The target was a deaminase from Enterobacteriaceae, possibly a single domain of a larger protein. The site comprised one face of its N-terminal helix, together with a neighbouring loop and strand.

Target sequence: MTESELIYYMEESYNQLCKSTTKIKVGAIIVLNNSIISYGFRDKGIHAERMAIENAKKNGLKLDEAVLFTTLEPCIEMSDTQKKQCCADLIIESGIKKVYIGSYDNNVTVNRKGWKRLKDKGITIKDYKPNIREKIKKRECCI

Starting sequence of the 74-residue minibinder: QTIREAVREARRPDEASLRRVQLAMFNQLAASEDLGERARVRQALRDLDELMLRVNRGGRVSFRELRRAARDVM

Folding the sequences together gives this model.
Amino acid sequence: MTESELIYYMEESYNQLCKSTTKIKVGAIIVLNNSIISYGFRDKGIHAERMAIENAKKNGLKLDEAVLFTTLEPCIEMSDTQKKQCCADLIIESGIKKVYIGSYDNNVTVNRKGWKRLKDKGITIKDYKPNIREKIKKRECCI
Amino acid sequence: QTIREAVREARRPDEASLRRVQLAMFNQLAASEDLGERARVRQALRDLDELMLRVNRGGRVSFRELRRAARDVM
């Protein structure tokens, strides 16, 4: 994937962030075979990564060669009462092996926990370009 | 390779020829500083993504559909 391709996909995930209806805005896309196969944004208690993965699964595509772009580190928390897996474990179960992350939690006690869970499962993790990370941080703070 | 040249070579669009059109669009996007041109190329890339997704699912893409996706950037 060339630098121009990476920037395009990072910006498209940011365009999804702009659709978020929640206070903390998050966008995600899934790329497979050189095309965006799915989009997601955080909306009404639905995480961007979950929306994107569930939409991709509807199409019956295998995701083991797919790349996830997400503007925020996937969560590791799961509700005991809902039995819904956290987004980090959802990514692992989906078969996705490469993830680009645009921002991390500011709280140092939870910072990098999603990153570490993914990394421990052999998932390749890369950061967004610095200027795009700054754009994401400004958007998260401007409400 | 220019977008026009790549489209001309994709008269029977398939995965490989659509990828060459896509790469030409990325090259033009990387070379452009004009906001209007950049916006048109990004929209063409989104339209091309939909065509490429159809091919990835075993569907077909016509040359007319490809020309329509690239119309504003040729």

All structures and binding outcomes described here came from computer prediction, and none was measured.

The binder met the site with its second and third helices. From the second, Arg19 formed a salt bridge with target Glu5, and Phe26 lay against target Ser4, Glu5 and Tyr8. From the third, Arg42 and Arg46 paired with target Glu12, while Asp49 and Asn56 faced the strand. Each design was made by editing the best binder so far, called the current lead, and was compared with it.

Gln22Glu + Asp49Tyr was predicted to make the binder far looser than the current lead, which was kept. Gln22 had hydrogen-bonded to the backbone of target Asn34, and Asp49 had rested against target Ile36. The variant could not be placed reliably, so its contacts were unknown. A charge beside the loop or a bulky ring beside the strand could each have been responsible.

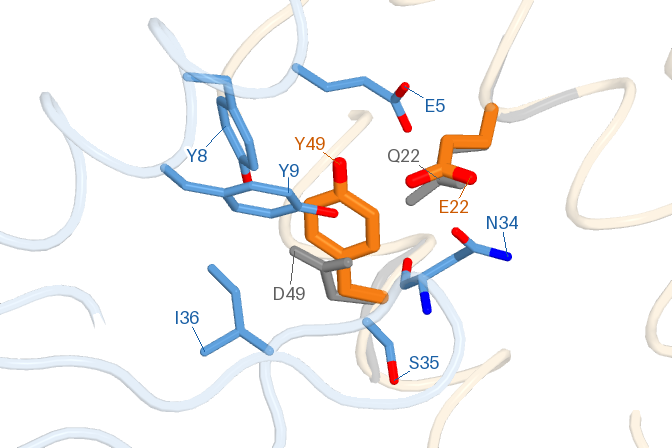
Gln22Glu + Asp49Tyr laid onto the earlier pose near target Asn34 and Ile36, with old side chains gray, new ones orange and target residues blue. Here and below, any dashes link polar atoms that lie close in one sampled model; the text goes by what most predictions agree on, which may be fewer bonds.

The Phe26Gln + Asp49Glu variant was expected to bind much less tightly than the current lead and was dropped. It too lacked a dependable pose. Glutamine replaced the ring covering target Ser4, Glu5 and Tyr8 with a polar amide, while glutamate lengthened the acid beside target Ile36. Lost nonpolar packing was a plausible cause, but the edits were not separated.

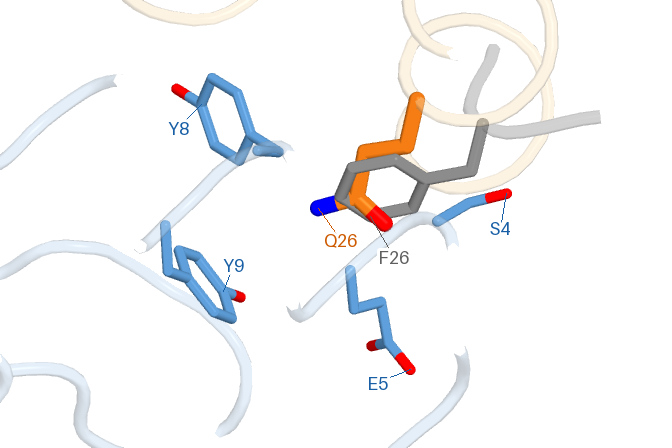
Phe26Gln beside target Ser4, Glu5, Tyr8 and Tyr9.

Phe26Met + Leu53Ile was evaluated next, and the resulting binder was predicted to be tighter, becoming the current lead. Flexible, nonpolar Met26 kept the ring's partners and also reached target Tyr9. Ile53 settled against target Ser35, which leucine had only grazed, and binder Leu23 came to rest on target Glu5. Closer packing may have helped, though neither edit could be credited alone.

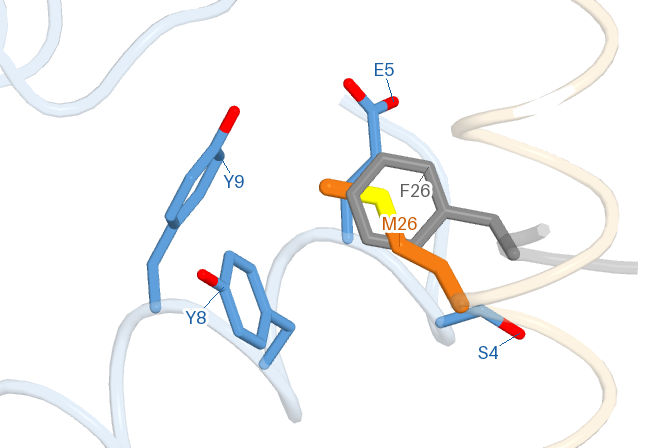
Phe26Met among target Ser4, Glu5, Tyr8 and Tyr9.

For predicted binding, Ala30Leu + Arg42Pro was detrimental, and the current lead stayed. Leu30 added target Ile7 to alanine's contact with target Ser4. Pro42, however, gave up arginine's salt bridges to target Glu11 and Glu12, and binder Arg38 also parted from Glu11. Proline lacks both a charge and the backbone hydrogen a helix needs, making it a likely culprit, although the larger residue at position 30 may have contributed.

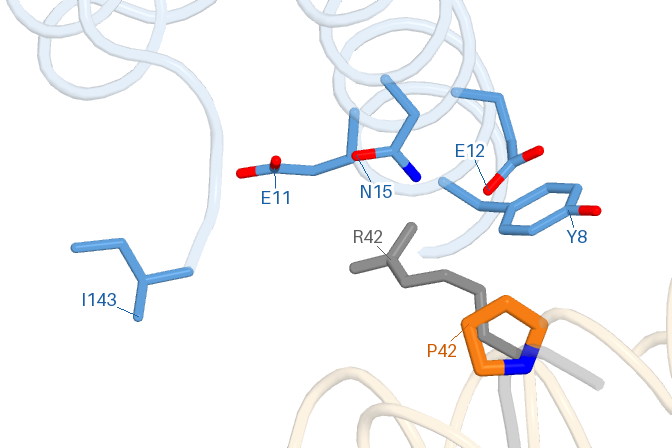
Arg42Pro facing target Tyr8, Glu11 and Glu12.

The Leu23Phe + Asp49Val variant was predicted to show far weaker binding than the current lead, and it was set aside. Leu23 had touched target Glu5 and Asp49 target Ser35, but no trustworthy arrangement emerged for their replacements. Phenylalanine might have crowded the target helix, and valine has no polar group to offer the strand.

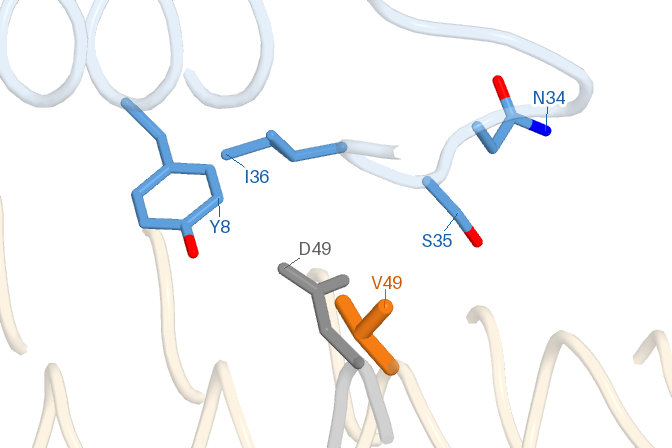
Asp49Val near target Asn34, Ser35 and Ile36.

Leu29Phe was predicted to make the binder tighter and was carried forward. Leucine at this second-helix position had contacted only target Tyr8, whereas the ring spanned Tyr8 and Glu11. Binder Ala30 gained contact with target Ile7, and binder Arg46 with target Tyr39. The broader packing apparently outweighed the loss of the salt bridge from binder Arg42 to target Glu11.

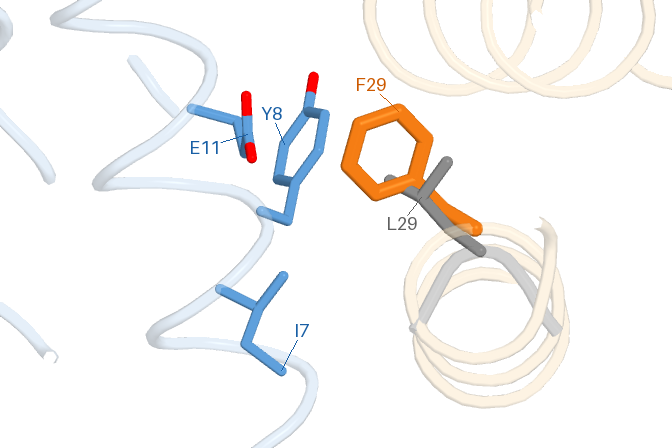
Leu29Phe beside target Ile7, Tyr8 and Glu11.

The Arg19Asn + Ala30Phe variant was expected to bind far less tightly than the current lead, and its position on the target was uncertain. Asparagine could not reproduce arginine's salt bridge to target Glu5, while phenylalanine brought a large ring to where alanine had fitted against target Ser4 and Ile7. Either could have upset the interface, and neither was kept.

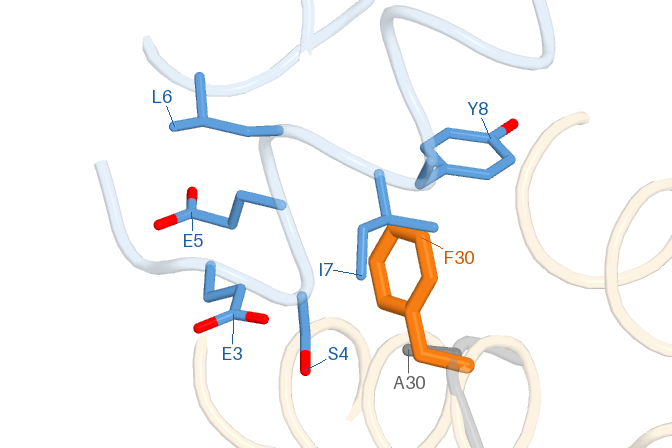
Ala30Phe laid onto the earlier pose near target Ser4, Ile7 and Tyr8.

Asp49Asn + Asn56Gln gave a binder predicted to be tighter, and it became the current lead. Asp49 had merely leaned on target Ser35, but Asn49 packed against target Ile36 and hydrogen-bonded to its backbone. An amide can donate a hydrogen bond where a carboxylate cannot, which may suit an exposed strand. Gln56 kept a bond to the backbone of target Asn33 and added one to target Ser35, while binder Arg19 gained one to target Asn34. The edits shared the credit.

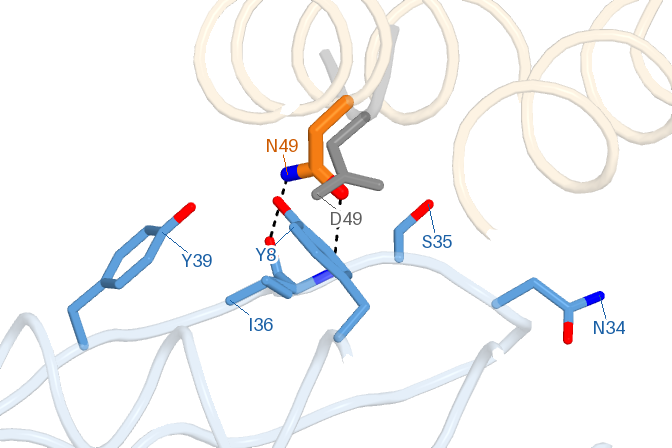
Asp49Asn alongside target Asn34, Ser35 and Ile36.

As far as modelled binding went, Met26Phe was neutral, so methionine stayed. The restored ring covered the same target residues, Ser4, Glu5, Tyr8 and Tyr9, with small contact changes elsewhere. Either nonpolar side chain evidently served here, suggesting that the earlier gain from Phe26Met + Leu53Ile had depended on Ile53 or on the surrounding sequence.

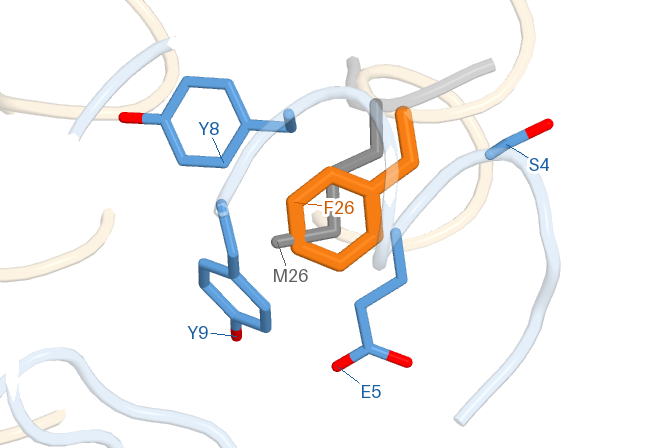
Met26Phe against target Ser4, Glu5, Tyr8 and Tyr9.

The Ala30Asn + Met52Asn variant was computed to bind much more weakly than the current lead and was discarded. Asn30 still touched target Ile7 and formed a hydrogen bond to the backbone of target Ser4. Position 52 only skimmed target Asn34 and Ser35, before and after. Binder Met26 lost contact with target Ser4 and binder Arg19 its bond to target Asn34, but these shifts hardly explained so large a decline.

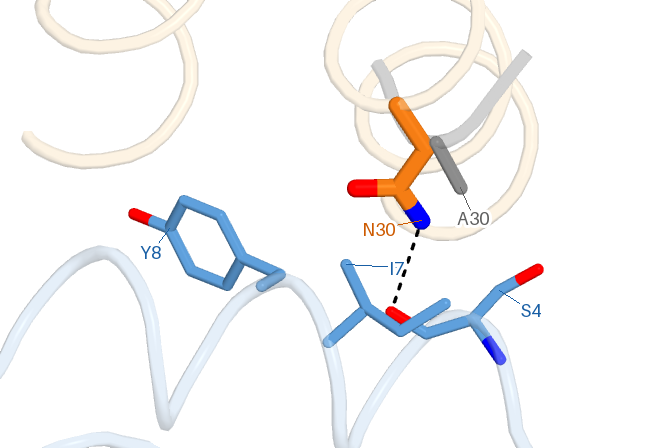
Ala30Asn near target Ser4, Ile7 and Tyr8.

Asn27Glu was predicted to leave the binder neither tighter nor looser, and the current lead stood. Asparagine on the second helix had hydrogen-bonded to target Ser4, and glutamate did likewise while packing against it. A serine hydroxyl can partner an amide or a carboxylate, which probably explained the tolerance.

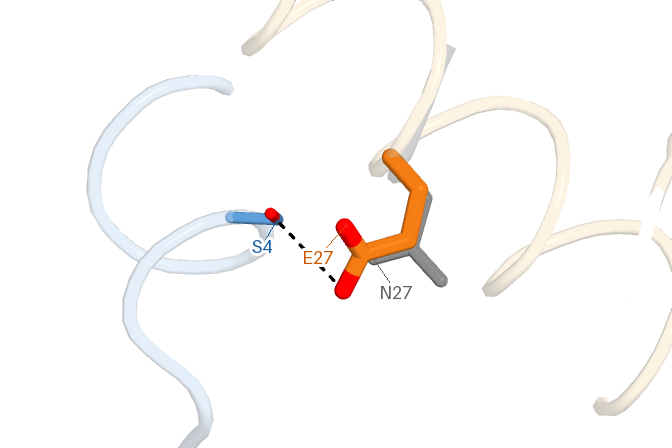
Asn27Glu next to target Ser4.

The Phe29Tyr variant was expected to bind about as well as the current lead and was not adopted. Tyrosine retained the packing on target Tyr8 and Glu11, reached target Ile7 and hydrogen-bonded to Glu11. Meanwhile binder Arg42 lost its salt bridge to target Glu12 and its contact with target Asn15. Gains and losses may have cancelled.

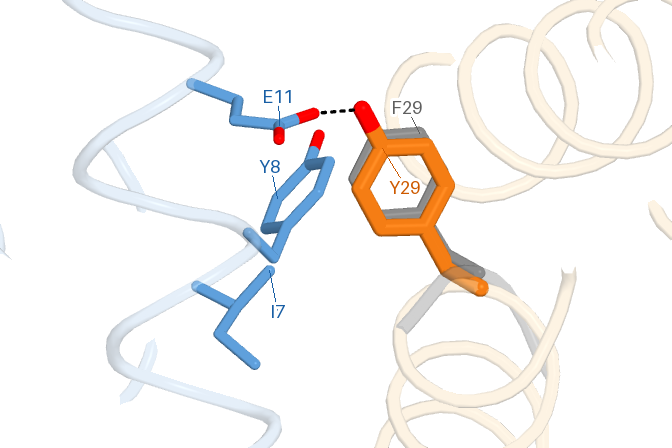
Phe29Tyr beside target Ile7, Tyr8 and Glu11.

Met26Phe + Asn27Glu produced a binder predicted to be about as tight as the current lead, which remained in place. Phe26 covered the same patch of target helix as methionine, and Glu27 preserved the hydrogen bond to target Ser4. Edits that had been neutral separately were also neutral together.

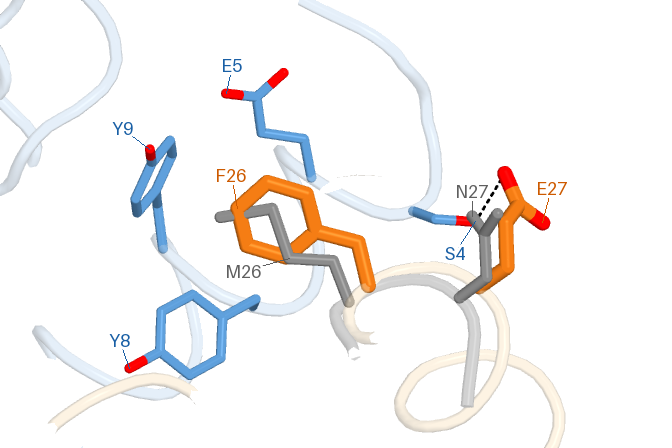
Met26Phe + Asn27Glu facing target Ser4, Glu5, Tyr8 and Tyr9.

For predicted binding, Leu45Val was neutral, and leucine was retained. The shorter side chain still reached target Tyr8 from the third helix, although binder Arg42 slipped away from target Asn15. The full length of leucine seemed unnecessary on this side of the tyrosine ring.

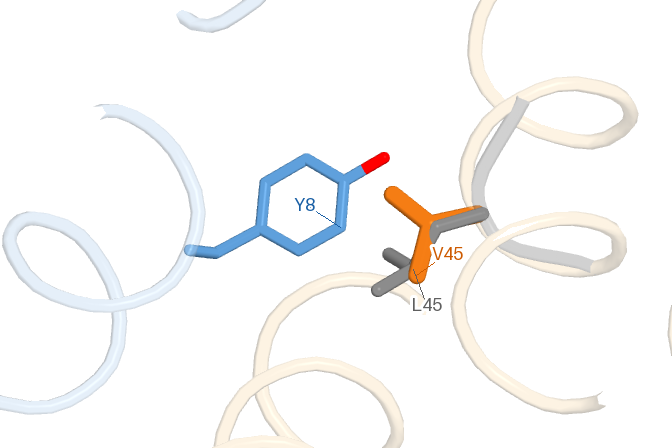
Leu45Val against target Tyr8.

The Arg19Lys + Asn49Val variant was predicted to show far weaker binding than the current lead and was rejected. Despite its positive charge, Lys19 made neither arginine's salt bridge to target Glu5 nor its hydrogen bond to target Asn34. Val49 lost the backbone bond to target Ile36 and scarcely reached target Ser35. Binder Gln56 also let go of the backbone of target Asn33. The combined loss of polar contacts probably accounted for the decline.

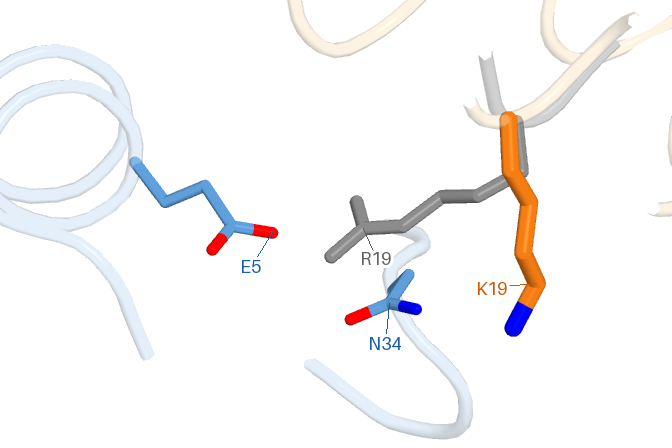
Arg19Lys near target Glu5 and Asn34.

Leu45Asn + Arg46Ile left modelled binding about level with the current lead, and neither edit was taken up. Asn45 maintained leucine's contact with target Tyr8 and added a hydrogen bond to it. Ile46 surrendered the salt bridge to target Glu12 and only brushed target Tyr8. Either that bridge mattered little or the new bond compensated.

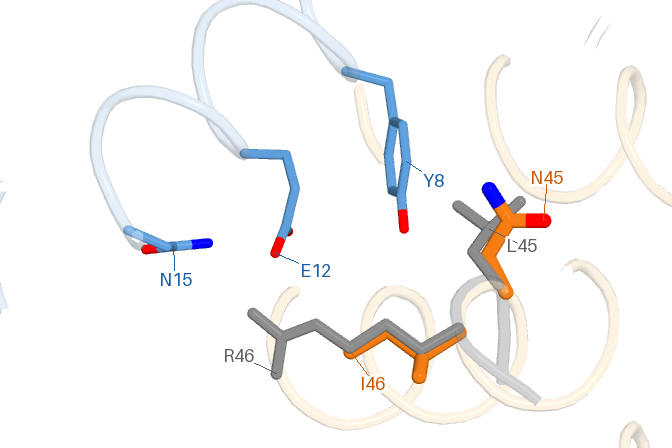
Leu45Asn + Arg46Ile near target Tyr8, Glu12 and Asn15.

The Arg46Thr + Gln56Asn variant was expected to bind about as well as the current lead, which was kept. Thr46 likewise lacked the bridge to target Glu12, strengthening the inference that it was dispensable. Asn56 matched glutamine's hydrogen bonds to target Ser35 and the backbone of target Asn33. This pointed to Asn49 as the likelier source of the earlier gain from Asp49Asn + Asn56Gln.

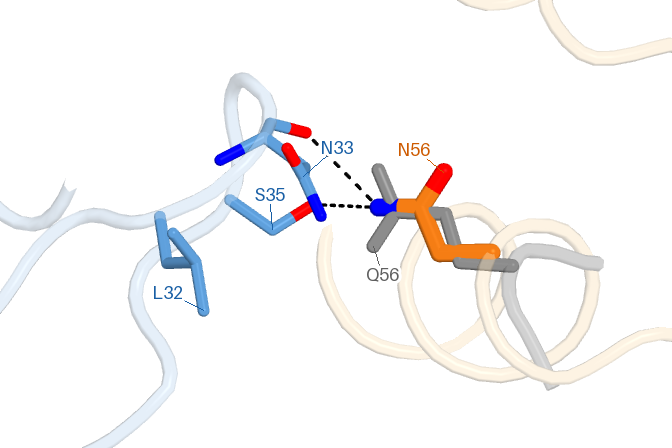
Gln56Asn beside target Asn33 and Ser35.

Asn49Val + Arg57Leu yielded a binder predicted to be looser than the current lead, and it was not pursued. Val49 touched target Ser35 but could not bond to the backbone of target Ile36. Hydrogen bonds from binder Arg19 to target Asn34 and from binder Gln56 to target Ser35 also disappeared. Arg57 had been only marginally in contact with target Asn59, and leucine made no lasting contact, so position 49 was the more probable cause.

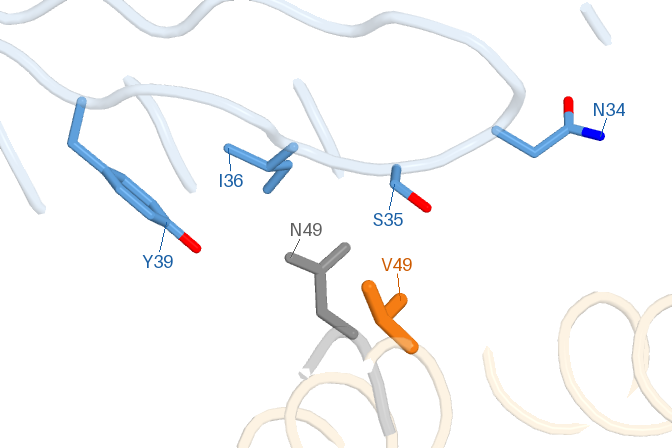
Asn49Val alongside target Asn34, Ser35 and Ile36.

As far as modelled binding went, Ala30Asn alone was strongly detrimental, and alanine stayed. Asparagine again touched target Ile7 and bonded to the backbone of target Ser4, while binder Arg46 came near the similarly charged target Lys19. This edit was thus sufficient for a large decline without Met52Asn. The contacts gave no clear reason, but the poor showing of every design with leucine, phenylalanine or asparagine here suggested a space suited to a small residue.

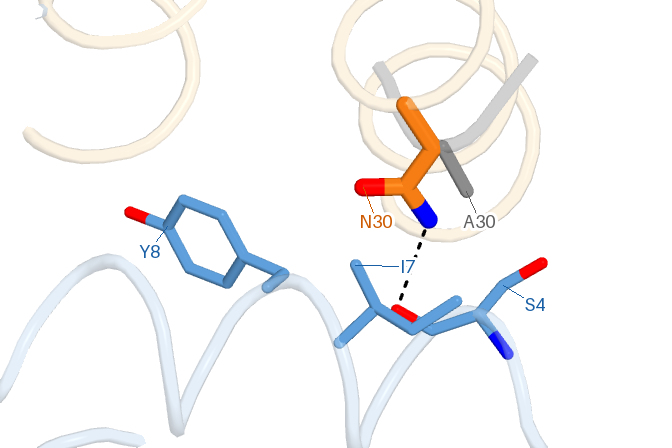
Ala30Asn against target Ser4, Ile7 and Tyr8.

The best design overall carried Phe26Met + Leu29Phe + Asp49Asn + Leu53Ile + Asn56Gln. It was predicted to bind far better than the starting binder, with a confidently modelled interface.

Its sequence: QTIREAVREARRPDEASLRRVQLAMMNQFAASEDLGERARVRQALRDLNELMIRVQRGGRVSFRELRRAARDVM

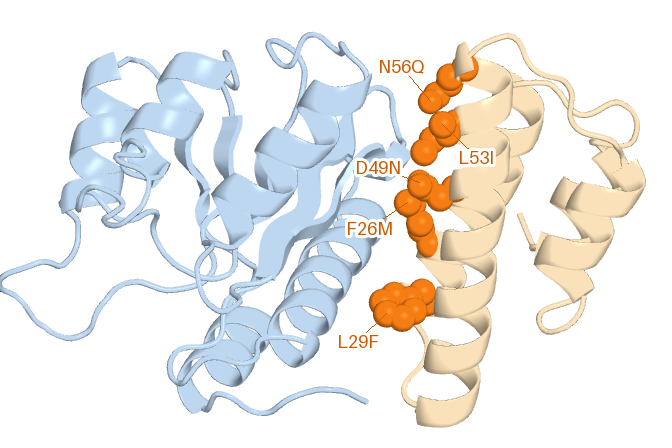
The whole final complex, with the target pale blue, the binder pale orange and side chains that differ from the start shown as orange spheres.

On the target helix, the predictions favored nonpolar packing around Tyr8, supplied by methionine or phenylalanine at binder position 26 and an aromatic ring at 29. Beside target Ser4 and Ile7 they favored alanine at binder position 30. Along the loop and strand they favored hydrogen-bonding amides: asparagine at 49 for the backbone of target Ile36, asparagine or glutamine at 56, and the original glutamine at 22. Arginines at binder positions 19 and 42, paired with target Glu5 and Glu12, appeared worth keeping, while positions 27, 45 and 46 tolerated the alternatives tried.

The clearest edit to avoid was asparagine at binder position 30, even though it added a hydrogen bond. On the less direct evidence of paired edits, the predictions also disfavored bulky residues at 30, glutamine at 26, proline at 42, replacement of Arg19, and valine, tyrosine or glutamate at 49.